Interviewer: What is the target, and where does the binder sit?

Designer: It is a Rap1a immunity protein domain-containing protein from Methylobacteriaceae, possibly just one domain of it. The site spans a loop, two helical stretches and the chain's end. All structures and binding outcomes here are computed, not measured.

Interviewer: The target sequence is: MMKPTAALLFLGLAVPAQAQVTKIVGIGASPCSRFNQDIGEAPAKERDYLAWAQGFMSGALIRAPEGVDGGLDLTPSSMPLNAQADFLRSFCTKRPDLDFMDAVHALYRHLRTLQTL

The starting minibinder, our first parent, is: SKYPKFRALLEAVSKDEDAFEFAAKNGLEMIKQGFSDNEIADKLFELLKEELKDDPELLKRLEKAYEAVKNQ

A model of the two together, with the target as the first chain:
């Protein structure tokens, strides 16, 4: 068991490197305040946000490490799309300063929790 | 499903992220302590009533969900 040796290797890799900010694209990169404004002005736009949310969560599922989230149902009967939309609206109403992606990430975690029960 | 009553209470508060996290954290801890689904549902209902006392709409949803499952 060589835990200290692994720590030394990581310290050697800590030589400063230029940080790269991950850029999220599409309508879900919008702040919650913009989501709130958009659906207030044109409720039909919520469909576009929901489609983005499903794409984001599907991508997260595909990229999950082996053995993580295996078989996670993103459209369970216990939390159908309309309930998921309610969740996203509630989140963004309470936290307009956060991004819509943050609401979707929280929804993904909740779906994971529900499936474990 | 091993915990359908606990799940039903989570679903009732699922639209509120903070309420969901509070309920999930407490119920999952009760699972670790060996409580049954019935015990978790009863204990969690009392905790959520106090936590949600200032949110009458969500409290009403919770009470309806609990009534639906308490005698199963």

How do they meet?

Designer: The binder has 72 residues, so every higher number here belongs to the target. The binder's opening loop and first helix gather around Leu117, with that helix also reaching Ser78 and Leu114. Its second helix lies against Phe87, Phe91 and His110.

Interviewer: I only have budget for variants that improve binding. Does Ser14→Arg/Asp16→Ser/Leu28→Phe qualify?

Designer: It doesn't; predicted binding goes down. In the parent, Asp16, in the loop between the helices, forms a salt bridge with Lys94, while Ser14 and Leu28 only graze the target. Losing the bridge may contribute, but the variant has no reliable pose to show which swap matters.

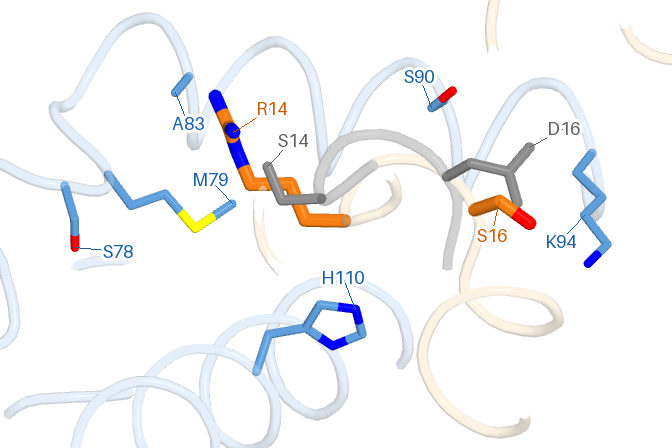
Ser14→Arg/Asp16→Ser near target Met79 and Lys94, with old side chains gray, new ones orange and target residues blue. In every panel, a dashed line is a polar contact in that particular model; the discussion ignores those that don't recur across predictions.

Interviewer: Could Ser14→Arg/Lys15→Gly boost binding?

Designer: No, it is predicted to reduce binding sharply. Both original loop residues make only slight contact, around Phe87. Glycine may make the loop too flexible, though the new complex is too uncertain to tell.

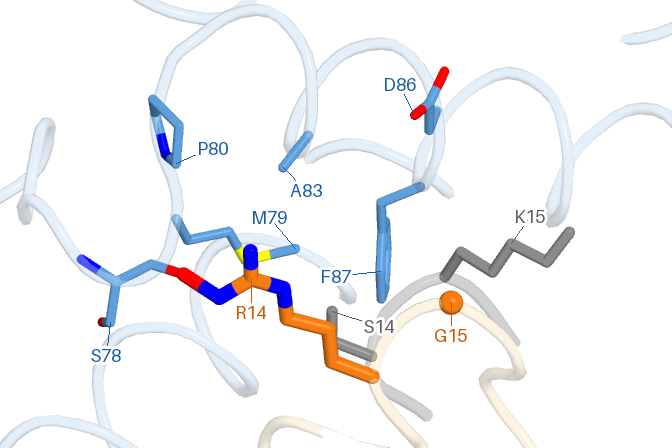
Ser14→Arg/Lys15→Gly beside target Met79, Asp86 and Phe87.

Interviewer: What happens to binding with Tyr3→Met/Glu17→Leu/Glu21→Leu?

Designer: It is expected to fall a long way. The parent's Tyr3 hydrogen-bonds to Leu117, backbone to backbone, Glu17 rests against Phe87 and Phe91, and Glu21 brushes Arg109 and His110. Leucine might suit aromatic neighbors but cannot pair with arginine's charge. Without a dependable pose, the cause stays open.

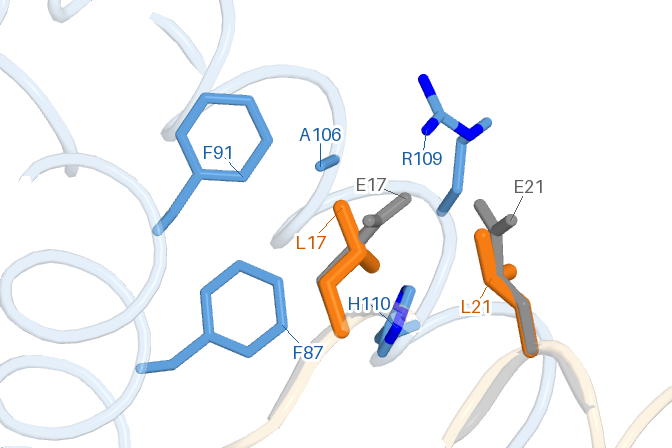
Glu17→Leu/Glu21→Leu laid onto the parent's pose, by target Phe87, Phe91 and Arg109.

Interviewer: Briefly, what is the consequence of Arg7→Lys/Leu10→Phe?

Designer: A steep predicted decline. Both original first-helix residues press against Leu114 and Leu117, and Arg7 hydrogen-bonds to Ser78 and the Leu114 backbone. No clear pose emerges, but lysine offers fewer hydrogen-bonding options, and phenylalanine may crowd the leucines.

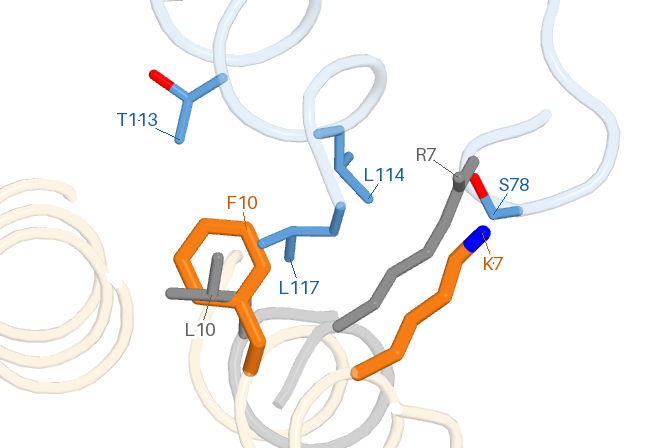
Arg7→Lys/Leu10→Phe among target Ser78, Leu114 and Leu117.

Interviewer: After Lys2→His/Phe6→Tyr, does binding go down?

Designer: Yes, modelled binding drops heavily. The parent holds Leu117 through the Lys2 backbone and the Phe6 ring. Tyrosine's hydroxyl could be unwelcome in that nonpolar contact, though the variant's placement is uncertain and the swaps can't be separated.

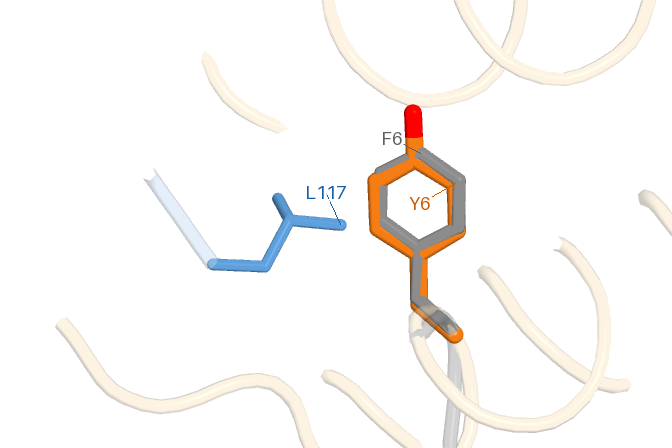
Phe6→Tyr laid onto the parent's pose, beside target Leu117.

Interviewer: What's the likely effect of Ser14→Arg/Glu17→Tyr?

Designer: A large predicted gain, so this becomes the parent. Where serine hardly reaches, Arg14 lies along Met79, Pro80 and Ala83 and hydrogen-bonds to the Ser78 backbone. Tyr17 keeps the contacts with Phe87 and Phe91, adds Arg95 and Ala106, and bonds to Ser90 through its own backbone. A ring plausibly suits this aromatic patch better than a carboxylate. Neither swap earns sole credit, and Arg14 also appears in two earlier losses, so its company matters.

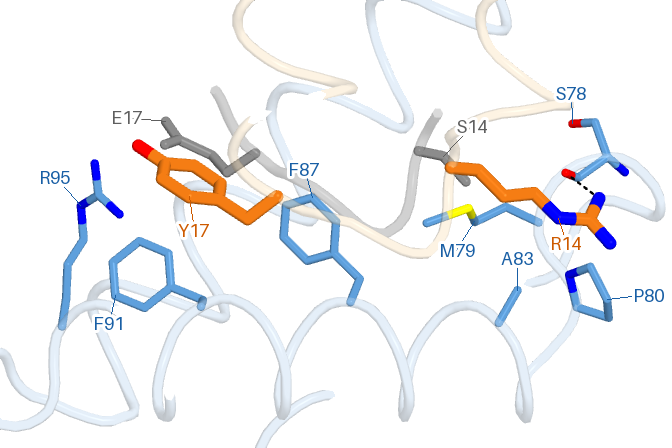
Ser14→Arg/Glu17→Tyr with target Ser78, Met79, Phe87 and Phe91.

Interviewer: Does Asp16→Thr/Phe20→His earn a place in my budget?

Designer: It doesn't; computed binding falls far below the new parent's, with no trustworthy pose. Threonine cannot keep the salt bridge to Lys94. Histidine is smaller and more polar than Phe20, so it may cover His110 and Leu114 less well.

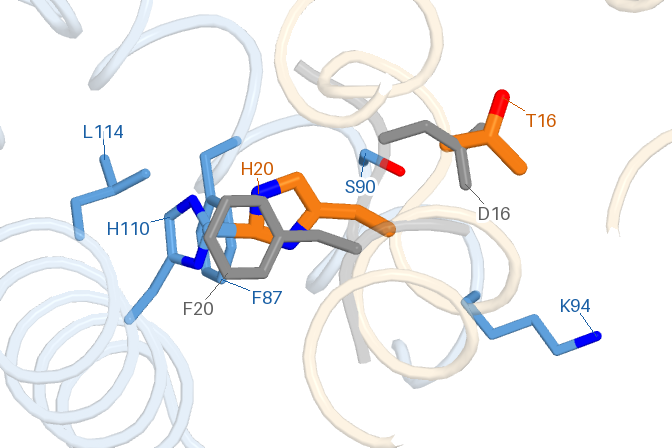
Asp16→Thr/Phe20→His near target Lys94, His110 and Leu114.

Interviewer: Could Phe20→Trp/Leu28→Val strengthen binding?

Designer: No, the prediction is much weaker binding. On the second helix, Leu28 only skims Thr113, whereas Phe20 sits against His110 and Leu114. Tryptophan may be too bulky there, but no settled pose confirms it.

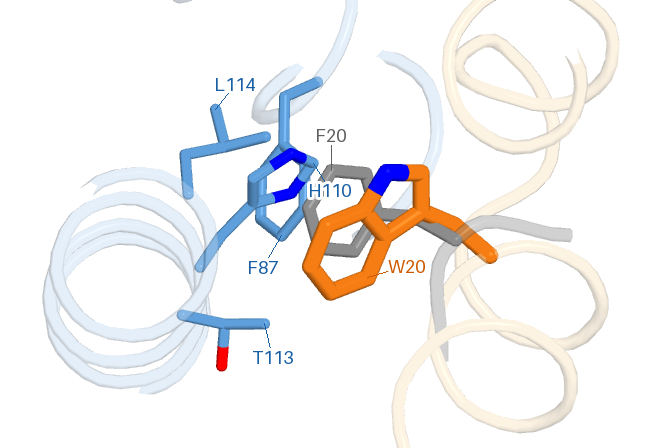
Phe20→Trp amid target Phe87, His110, Thr113 and Leu114.

Interviewer: What happens with Ser1→Ile/Arg14→Leu/Asp16→His?

Designer: Predicted binding goes down. Ile1 trades a hydrogen bond to Leu117 for packing. Leu14 touches Met79 and Leu114 but loses the bond to Ser78, and His16 gives up the Lys94 bridge. A salt bridge from binder Asp18 to Arg95 disappears too. The new nonpolar contacts apparently don't repay the lost polar ones.

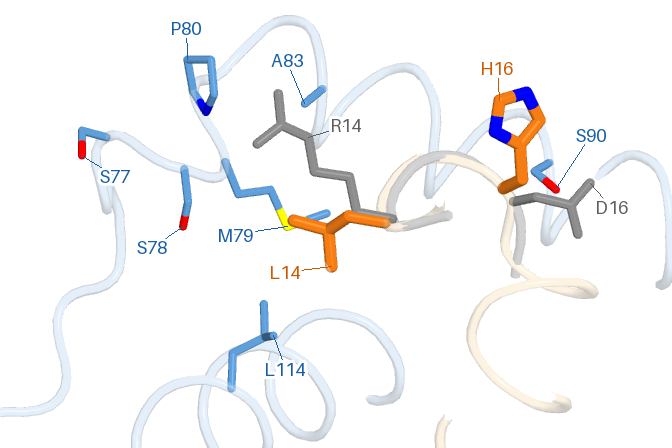
Arg14→Leu/Asp16→His by target Ser78, Met79, Ser90 and Leu114.

Interviewer: Sum up Phe6→Ile/Arg7→Lys/Arg14→Lys.

Designer: A predicted decline. Ile6 still meets Leu117, and Lys7 hydrogen-bonds to the Leu114 backbone instead of Ser78. Lys14 keeps the Ser78 bond and Met79 contact but loses Pro80 and Ala83, suggesting that arginine's broad tip adds useful packing. The Asp18 bridge to Arg95 is also lost.

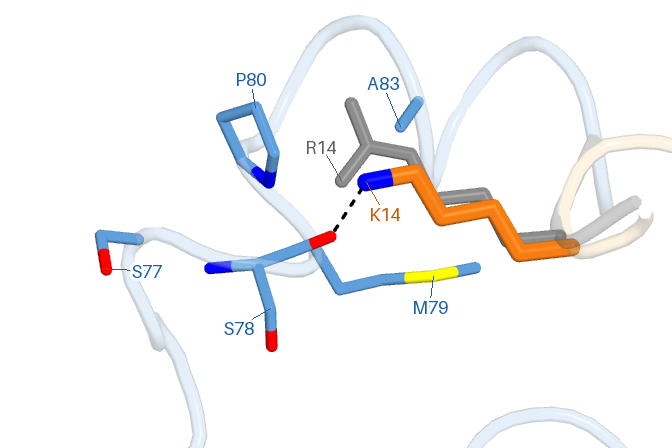
Arg14→Lys alongside target Ser78, Met79, Pro80 and Ala83.

Interviewer: Does binding drop after Lys15→Arg/Asp16→Gln/Ala24→Tyr?

Designer: Yes, it is expected to drop greatly. In the parent, Lys15 leans on Asp86, Asp16 pairs with Lys94, and Ala24 just reaches Thr113. Lost charge at 16 or added bulk at 24 could be responsible, but the new contacts are unresolved.

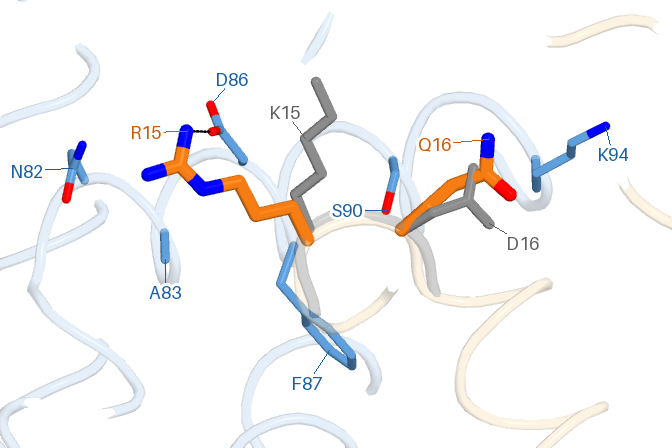
Lys15→Arg/Asp16→Gln near target Asp86, Ser90 and Lys94.

Interviewer: What effect should I expect from Lys2→Arg/Leu9→Ile/Tyr17→Pro?

Designer: A large loss in modelled binding. Arg2 keeps the backbone bond to Leu117, and position 9 has no lasting target contact either way. Pro17 retains only Phe91 of tyrosine's partners, and binder Tyr3, Glu11 and Arg14 each lose a contact. Proline, lacking both an aromatic ring and a backbone NH, is the likeliest cause.

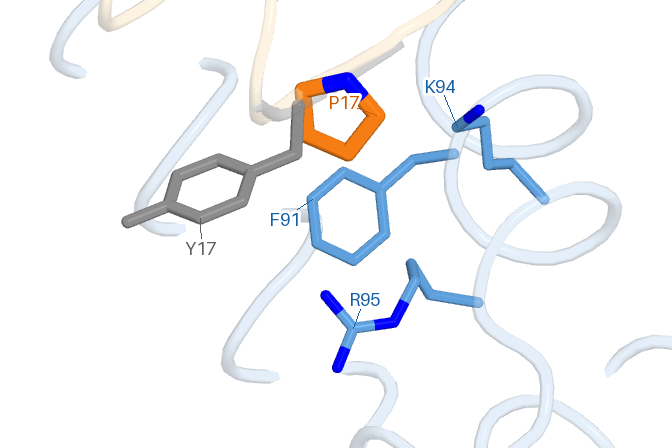
Tyr17→Pro with the parent laid onto the variant's pose, by target Phe91, Lys94 and Arg95.

Interviewer: Is Lys15→Tyr/Phe20→Tyr worth paying for?

Designer: No; predicted binding is far lower, and the pose is unclear. Position 15 loses its positive charge beside Asp86, and position 20 gains a hydroxyl where the parent meets His110 and Leu114. Either might be costly.

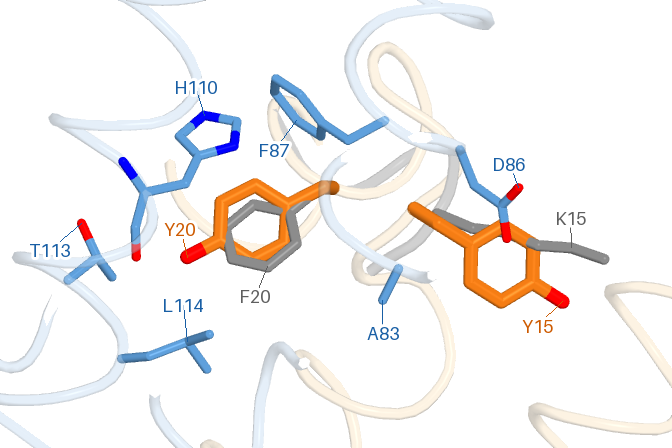
Lys15→Tyr/Phe20→Tyr laid onto the parent's pose, near target Asp86, His110 and Leu114.

Interviewer: Could Lys2→Arg/Asp16→Ser/Met30→Leu boost binding?

Designer: Yes, it is predicted to boost binding greatly, and all three swaps carry forward into the new parent. The contacts don't readily explain why. Arg2 keeps the same backbone bond, and position 30 makes no steady contact before or after. Ser16 gives up the Lys94 bridge and only brushes Phe87 and Ser90, while Tyr17 loses Ala106. Binder Asp18 now pairs with Lys94 instead of Arg95, which may compensate.

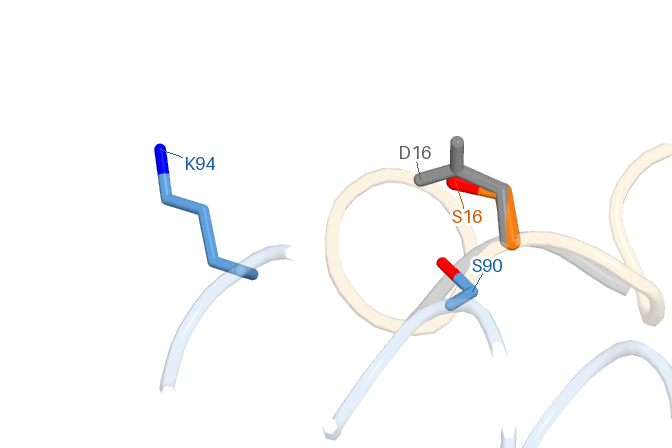
Asp16→Ser beside target Ser90 and Lys94.

Interviewer: What happens to binding with Tyr17→Val/Ile31→Leu?

Designer: It falls steeply in the prediction. The parent's Tyr17 covers Phe87, Ser90 and Phe91, while Ile31 scarcely meets Leu117. Valine is probably too short for that patch, though there is no firm pose to check.

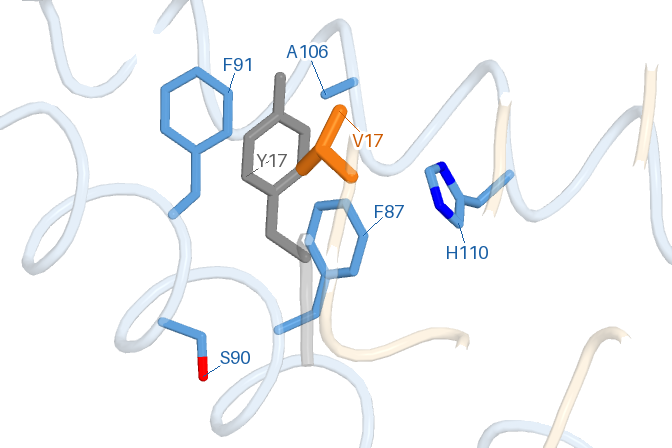
Tyr17→Val facing target Phe87, Ser90 and Phe91.

Interviewer: Your short verdict on Arg7→Gly/Lys15→Arg?

Designer: A large computed decline, with no dependable pose. Glycine removes the side chain that holds Ser78, Leu114 and Leu117, and may loosen the first helix. The swap beside Asp86 could contribute too.

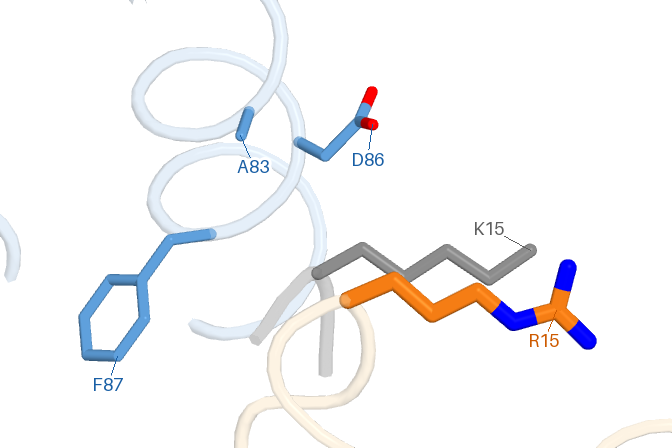
Lys15→Arg near target Ala83, Asp86 and Phe87.

Interviewer: Which design comes out best overall?

Designer: The one carrying Lys2→Arg/Ser14→Arg/Asp16→Ser/Glu17→Tyr/Met30→Leu. It is predicted to bind far better than the start, with a confidently modelled interface.

Its sequence is: SRYPKFRALLEAVRKSYDAFEFAAKNGLELIKQGFSDNEIADKLFELLKEELKDDPELLKRLEKAYEAVKNQ

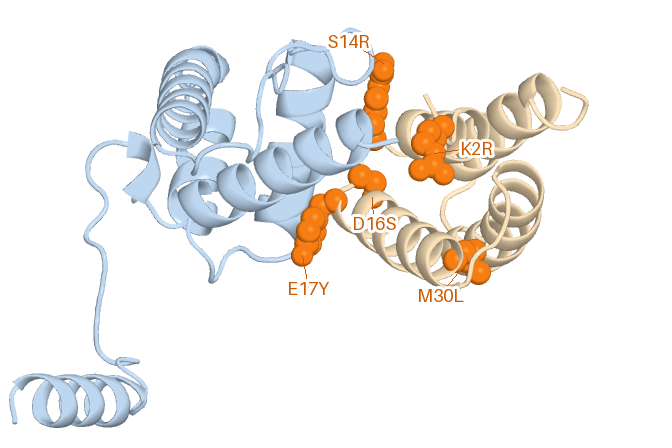
The whole final complex, target pale blue and binder pale orange, with side chains that differ from the start as orange spheres.

Interviewer: So what does this target want from a binder?

Designer: The predictions favor a long hydrogen-bond donor, arginine, at binder position 14 against the Ser78 loop, and an aromatic tyrosine at 17 over Phe87 and Phe91. They favor keeping nonpolar Phe6, Leu10 and Phe20 around Leu114 and Leu117, Arg7 reaching Ser78, and the opening backbone bonded to Leu117. In the best design, Lys15, Asp18 and Glu21 meet opposite charges at Asp86, Lys94 and Arg109, while position 16 needs no charge.

They disfavor variants that shrink 17, change the ring at 20 or replace Arg7, Arg14 or Lys15. Every variant combines swaps, so these preferences remain inferences about individual positions.